Designing a minibinder for dihydroneopterin aldolase

A lone aspartate supplies the only acidic side chain at this site on dihydroneopterin aldolase from Sphingomonadaceae. It lies in a loop, while strands and an alanine-rich helix form much of the remaining surface. The binder is a helical protein of 92 residues.

Target sequence: MPLQLKAAADRRPAAAVEPRRIEMTQKIIVRDIRLAADIGVYAHEIGRLQALTVHVALQVLAQKSDRLADTIDYNVIVAHASALATQRIDLIETFAQRLALACLDHPPVLEVEVQVEKPGALANGMASAQVVMKAL

Starting binder: DDDDDDDDDDDDDDEELEEDFEEFLKENKINNPPLRKFLKTKEGRKVWKILMKMFKKKEPPTFEELYKIIEAQNKLVAMVLKEEEKEEKKKQ

The predicted pose of the binder on its target:
Amino acid sequence: MPLQLKAAADRRPAAAVEPRRIEMTQKIIVRDIRLAADIGVYAHEIGRLQALTVHVALQVLAQKSDRLADTIDYNVIVAHASALATQRIDLIETFAQRLALACLDHPPVLEVEVQVEKPGALANGMASAQVVMKAL
Amino acid sequence: DDDDDDDDDDDDDDEELEEDFEEFLKENKINNPPLRKFLKTKEGRKVWKILMKMFKKKEPPTFEELYKIIEAQNKLVAMVLKEEEKEEKKKQ
């Protein structure tokens, strides 16, 4: 191996001397939010609360500082989901849509994905609805 | 009762909370019997008061208030799962 090859490897290329440009978006994921909700249209569901499992993934602008005020608090996401659970909503699709809208209404949020799972919906399986919304 | 709950801001708020609570239930058509039963408890009314501040009055909740909402929902979920377990045993 030529010695000059090792010396060339030690030198910084001119392109590496310039500041690197880093573009970043962040994803905040809140999984396994368990809710008791007034949901479902079948007779055995009416007048009862149903267990739901909700997952939320947010694509957000990176916070400017190590401060909660510069990002979205994931407990606020849980509070939105809990508030929706107190309202009568017929379909898990609608629940997912409304929760996605509530999350998207926070300024750092660029995209939201909500998945709502209803474990007792099928005798031999689980039904879920997934909504993706993006701020334009 | 916890050490601080009896002495906090609830005394004057309880009467106003009752009137606003019934209006809240009416306006939102909350007719689910187990949910109404929970929201009428002391704990449930504290949670409703927090939700009212968040969505009707546009006031952000404190971290303590957020944890109260989460804790209450965990209790409701446990109640639902317990009822579902009882129904499954009756079918056996």

All structures and effects here are computed by comparing predicted interfaces, and none is measured. Each step makes substitutions in the parent, the best binder so far, and is judged against it. Substitutions carry forward only where stated.

1. Q: The binder's Leu51, in helix 3, rests on target Ala83. What does L51Q do? A: Predicted binding is essentially unchanged. Glutamine keeps the contact, and binder Met54 now reaches target His80. The position appears to tolerate a flexible polar side chain.

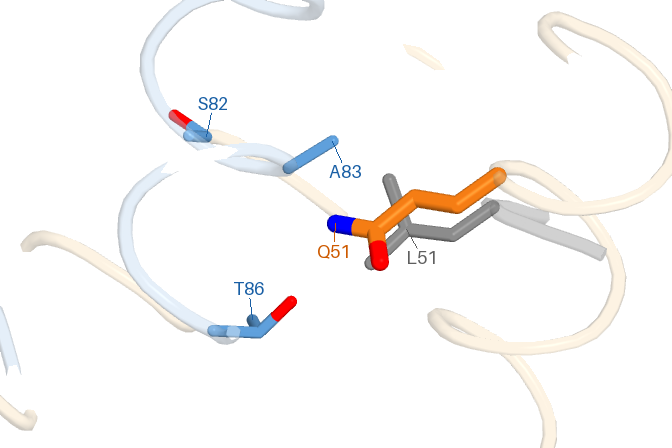
L51Q near target Ser82, Ala83 and Thr86, with the old side chain gray, the new one orange and the target's residues blue. These views use one predicted model apiece and draw its polar contacts as dashes; the text follows the consensus of the predictions, so the two can differ.

2. Q: Glu87, in binder helix 4, forms a salt bridge with target Arg48. How does E87Q fare? A: The predicted effect is neutral. Glutamine only grazes Arg48, suggesting that this salt bridge contributes little.

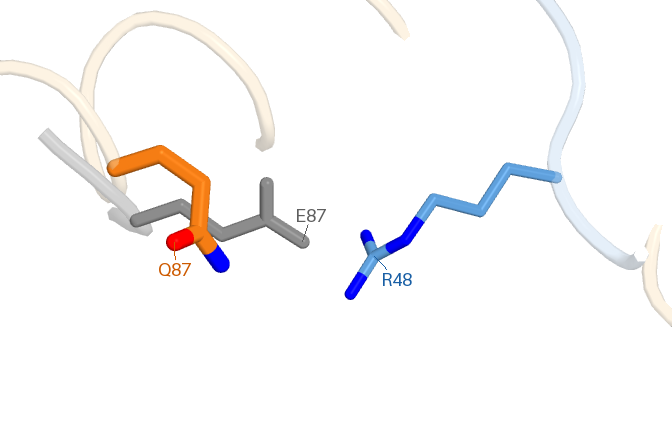
E87Q beside target Arg48.

3. Q: Binder Met54, in helix 3, lies against target Ala79, while Leu81, in helix 4, brushes target Ala51. What follows from M54E with L81M? A: Predicted binding is much weaker. The model cannot place the binder reliably. Pressing a carboxylate against alanine's methyl group could be costly, but neither substitution is tested alone.

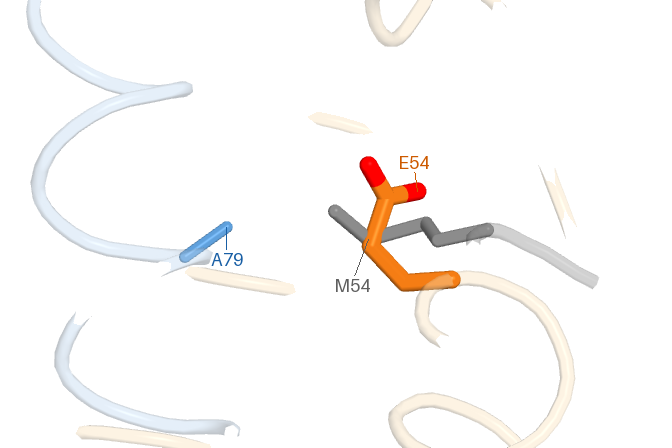
M54E near target Ala79, with the variant laid onto the parent's pose.

4. Q: In binder helix 4, Leu66 touches target Asn75, Val76 and Ala79, while Gln73 touches target Leu35 and hydrogen-bonds to the Ala36 backbone. What about L66S with Q73W? A: The predicted effect is strongly negative, and no dependable pose emerges. Serine offers less packing surface, and tryptophan may be too bulky to preserve glutamine's bond. Either could be responsible.

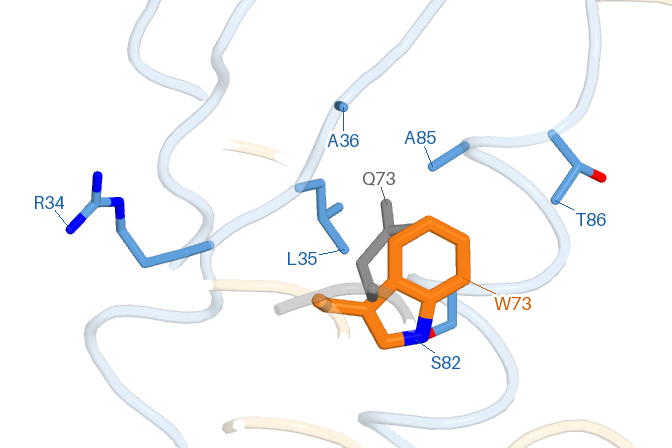
Q73W among target Arg34, Leu35, Ala36 and Ser82.

5. Q: Binder Glu87 still pairs with target Arg48. What happens with E87W? A: Predicted binding is about the same. Tryptophan makes only glancing contact with the arginine. Like glutamine, it gives up the charge at no evident cost, so this position seems peripheral.

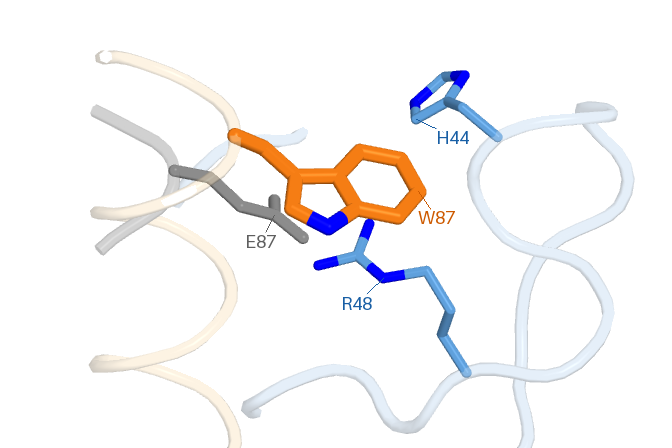
E87W near target His44 and Arg48.

6. Q: Ile69, in binder helix 4, just reaches target Ala79 and Ser82. How does I69L compare? A: Predicted binding is improved, and this variant becomes the parent. Leucine settles against both residues, and binder Asn28 gains a backbone hydrogen bond to target Gln87. Branching farther from the backbone probably lets leucine meet the target helix more closely.

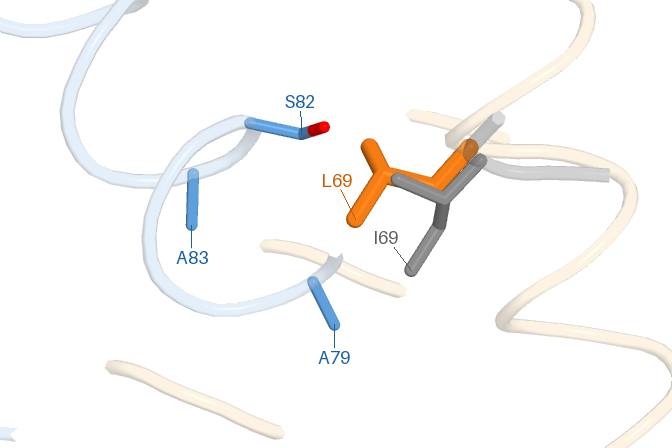
I69L facing target Ala79, Ser82 and Ala83.

7. Q: Binder Phe55, in helix 3, covers target Ala83 and Gln87, and Ile70, in helix 4, meets target Val78. What do F55R and I70Y do together? A: The variant is expected to be a weaker binder. Arginine only skims its neighbours, and tyrosine finds no lasting contact. Backbone hydrogen bonds from binder Asn28 and Lys29 to target Gln87 and Arg88 also disappear. Lost hydrophobic packing is a likely cause, though the blame cannot be divided.

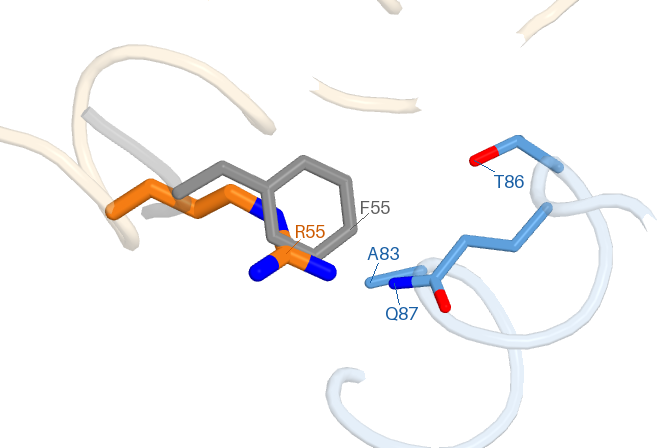
F55R near target Ala83, Thr86 and Gln87.

8. Q: Asn28, in binder helix 1, makes a backbone hydrogen bond to target Gln87. What does N28E bring? A: Predicted binding is effectively unchanged. Glutamate keeps that bond and adds hydrogen bonding to Gln87, but binder Met54, Leu66 and Val80 lose packing on target Ala79, Asn75 and Gln50, respectively. Gains and losses may cancel.

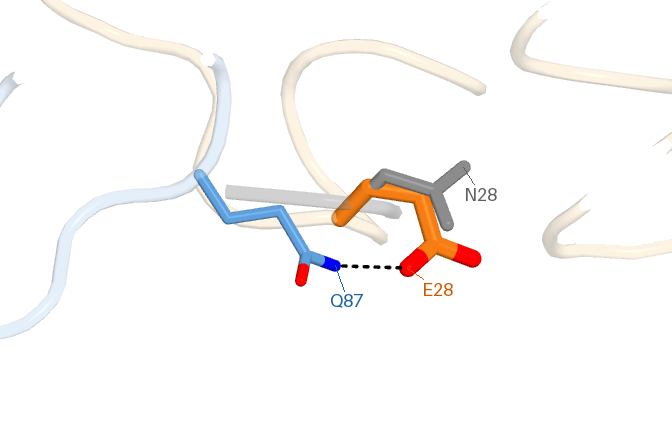
N28E beside target Gln87.

9. Q: Asn32, in a binder loop, nestles against target Asp38 and Leu49, hydrogen-bonding to Asp38 and the Arg48 backbone. What is the effect of N32D? A: Predicted binding is sharply reduced, leaving the pose uncertain. Aspartate has nearly the same shape, but it lacks the amide's hydrogen-bond donor and would probably repel Asp38.

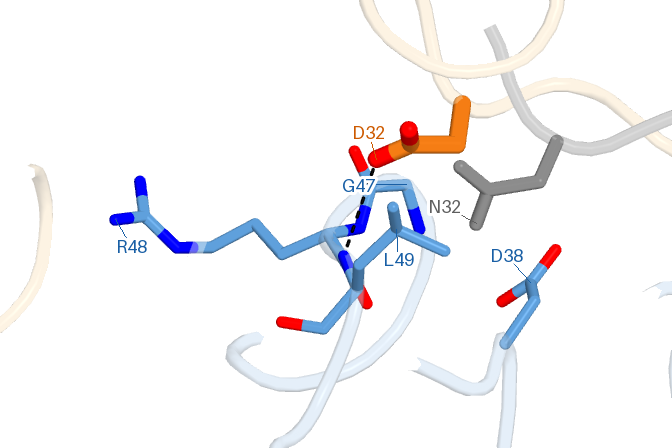
N32D among target Asp38, Gly47, Arg48 and Leu49.

10. Q: Binder Gln73 touches target Leu35 and Ser82 and bonds to the Ala36 backbone. How does Q73V fare? A: A far weaker binder is expected, with no trustworthy placement. Valine is short and its side chain cannot hydrogen-bond. Together with the tryptophan variant, this suggests a need for a slender polar group that reaches the target strand.

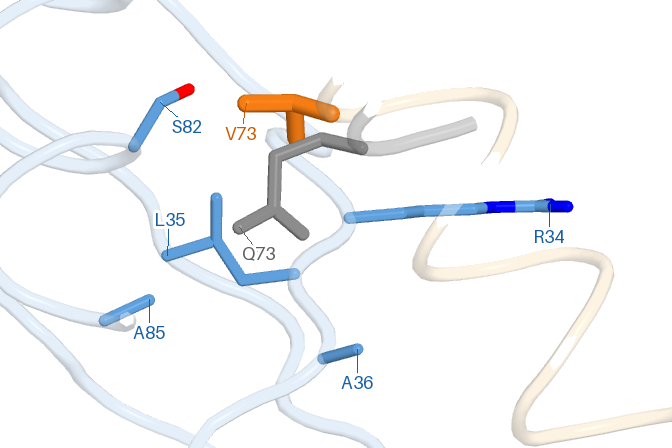
Q73V near target Leu35, Ala36 and Ser82, with the variant laid onto the parent's pose.

11. Q: Binder Leu66 now rests on target Asn75 and Ala79. What comes of L66T? A: The predicted effect is positive, so Thr66 joins Leu69 in the parent. Threonine keeps the same partners, while binder Met54 gains target His80 and binder Val80 loses target Gln50. These shifts do not clearly explain the gain, but they show that leucine's bulk is unnecessary here in the model.

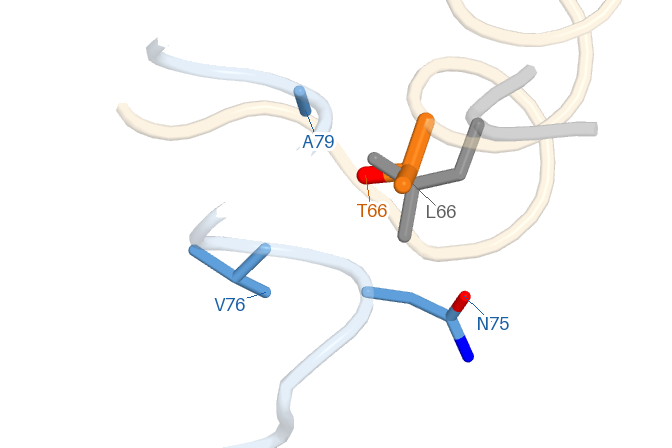
L66T beside target Asn75, Val76 and Ala79.

12. Q: Pro61, in the loop between binder helices 3 and 4, lightly touches target Ala79. What does P61T do? A: Predicted binding is much weaker, and the model finds no reliable arrangement. So slight a contact hardly accounts for this. Proline's rigid ring may instead hold the loop in shape.

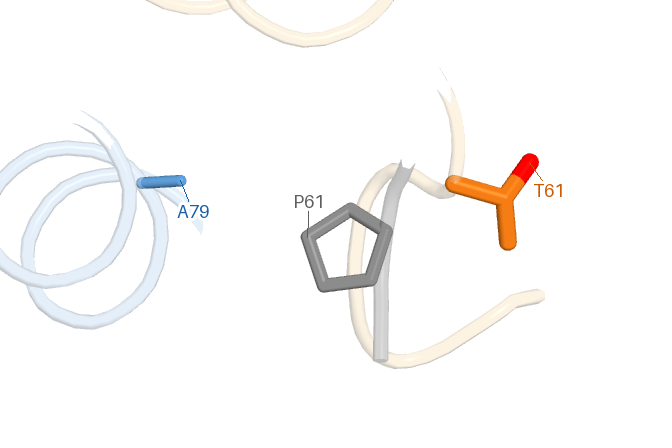
P61T near target Ala79.

13. Q: Binder Asn28 retains its backbone bond to target Gln87. What happens with N28L? A: The predicted effect is strongly negative. Leucine holds no stable contact, and binder Lys29 loses its backbone bond to target Arg88, although binder Asn31 gains one to target Gly47. Since glutamate is tolerated, a polar side chain may help position this segment.

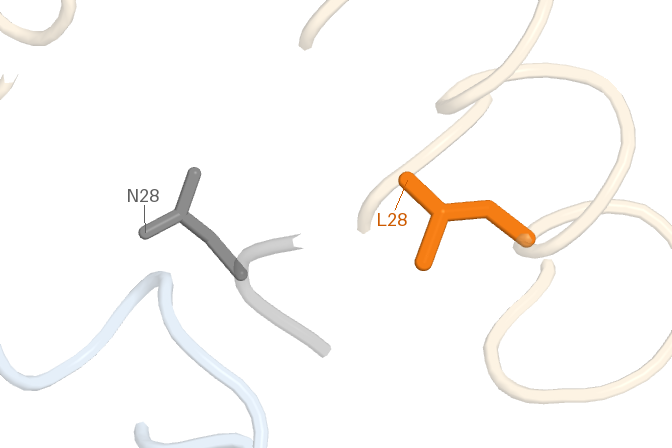
N28L with the old binder laid onto the new pose and no target residue close enough to draw.

14. Q: Binder Leu35, in helix 2, touches target Thr86, and binder Leu51 touches target Ala83 and Thr86. What about L35V with L51F? A: Predicted binding is greatly reduced. Both positions keep their partners, and valine also reaches target Leu49, so the contacts do not explain the loss. Either substitution might disturb the binder's own packing.

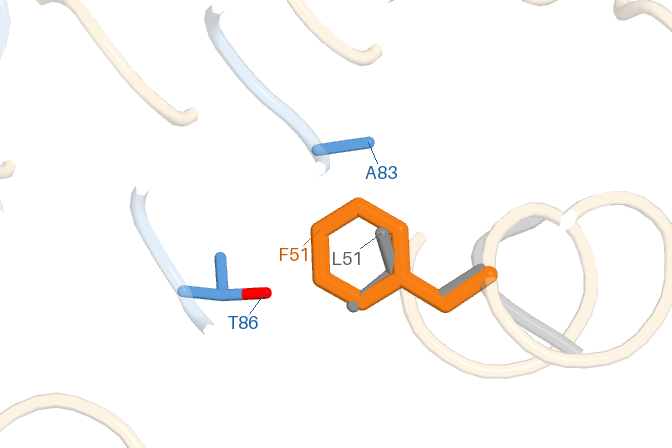
L51F against target Ala83 and Thr86.

15. Q: The binder's loop residue Pro60 has no persistent target contact, and Glu84, in helix 4, grazes target Ala51. What follows from P60L with E84D? A: Predicted binding is stronger, and both substitutions enter the parent. Leucine packs against target Val76 and His106, aspartate has no regular partner, and binder Met54 loses target His80. The added hydrophobic contact is a plausible explanation, although neither substitution is isolated.

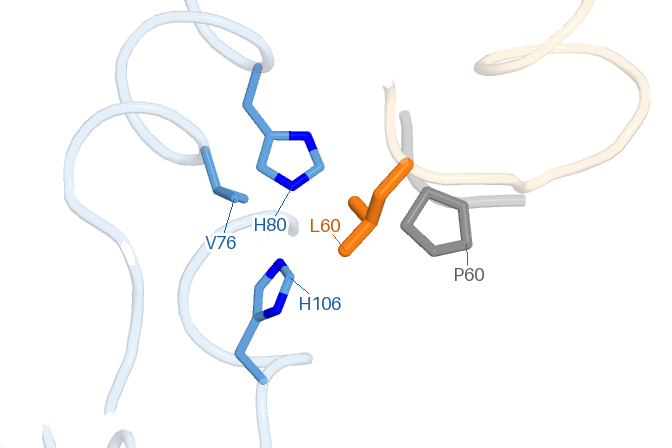
P60L near target Val76, His80 and His106.

16. Q: Binder Asn32 bonds to target Asp38 and the Arg48 backbone, while binder Leu51 lies on target Ala83 and Thr86. How do N32R and L51Y fare together? A: This is expected to be a much weaker binder, and its pose is unresolved. Arginine may be too long for asparagine's niche, or tyrosine may crowd the target helix.

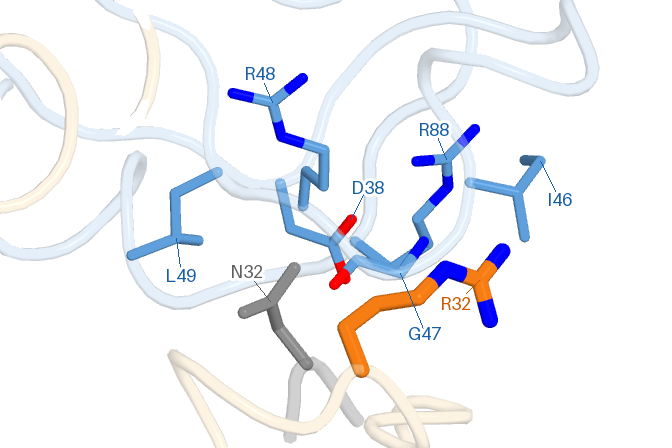
N32R among target Asp38, Arg48, Leu49 and Arg88.

17. Q: The binder's loop residue Lys29 bonds backbone to backbone with target Arg88, and binder Met54 touches target Ala79 and Ala83. What do K29N and M54Y do? A: Predicted binding is roughly unchanged. Asparagine keeps the bond and adds side-chain bonding to the Arg88 backbone. Tyrosine packs on target His80 and Ala83 and hydrogen-bonds to His80. However, binder Leu69 shifts from target Ala79 to Ser82, and binder Glu83 loses a salt bridge with target Arg48, perhaps offsetting the gains.

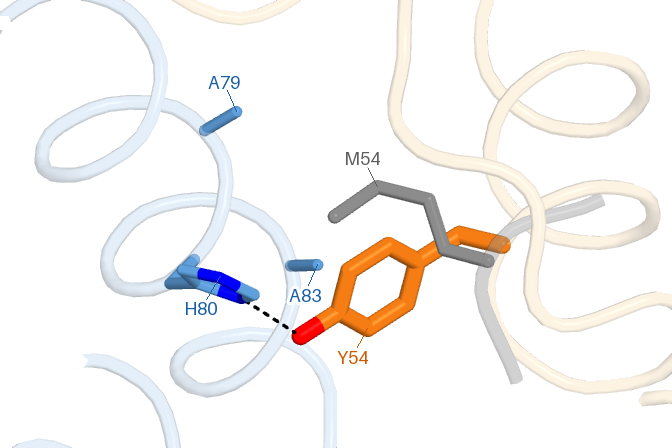
M54Y beside target Ala79, His80 and Ala83.

18. Q: Binder Asn32 still links target Asp38 to the Arg48 backbone. What is the effect of N32K? A: Predicted binding is far weaker. Lysine forms a salt bridge with Asp38, but loses the Arg48 bond and approaches the positively charged target Arg88. Binder Asn28 and Lys29 lose their backbone bonds, though Asn28 bonds anew to target Gln87, and binder Pro33 leaves target Gly47. A small neutral amide apparently fits better than either charge.

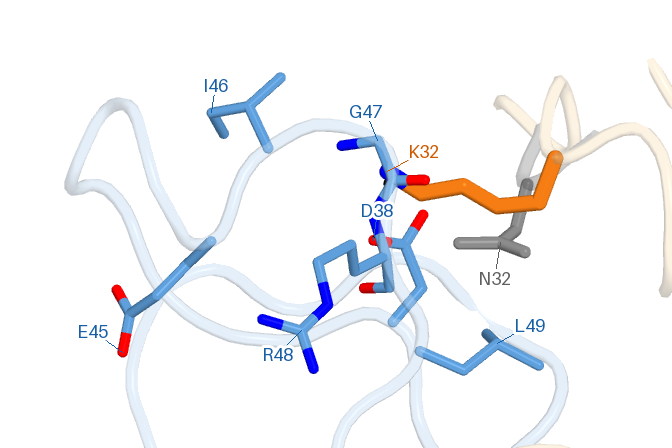
N32K among target Asp38, Gly47, Arg48 and Leu49.

The best design overall comes from step 15 and carries P60L, L66T, I69L and E84D. It has a confidently modelled interface and is expected to be a much stronger binder than the starting design.

Final binder: DDDDDDDDDDDDDDEELEEDFEEFLKENKINNPPLRKFLKTKEGRKVWKILMKMFKKKELPTFEETYKLIEAQNKLVAMVLKEDEKEEKKKQ

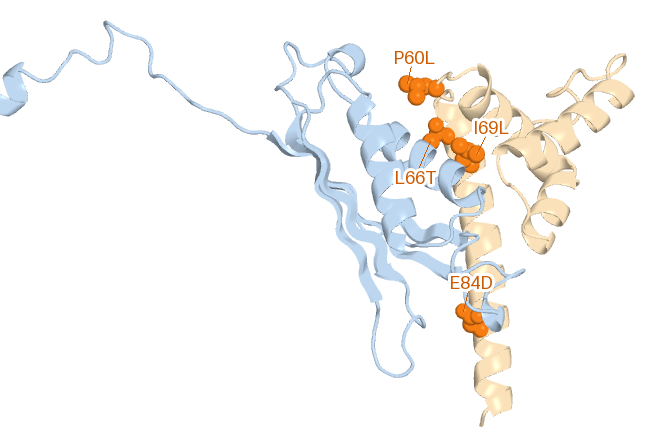
The final complex, with the target pale blue, the binder pale orange and side chains that differ from the start as orange spheres.

The predictions favor polar anchors around a largely hydrophobic interface. The binder's amides appear central: Asn32 engages target Asp38 and the Arg48 backbone, and Gln73 reaches the backbones of target Ala36 and Ser82. A polar residue at binder position 28 seems to support the backbone bonds to target Gln87 and Arg88.

Along the target helix, the predictions favor leucine at binder position 69 and threonine at 66, both against target Ala79, with Pro61 retained. Binder Leu60, introduced alongside Asp84, extends the packing to target Val76 and His106. Binder Met54, Phe55 and Ile70 cover more of the helix, while Val77 and Val80 lie on the target strands. Binder Glu87 appears replaceable.

The predictions argue against a charge at binder position 32, leucine at 28, threonine at 61 and valine at 73. Charges at 54 or 55 and aromatic rings at 51, 70 or 73 are also suspect, though that evidence comes only from paired substitutions.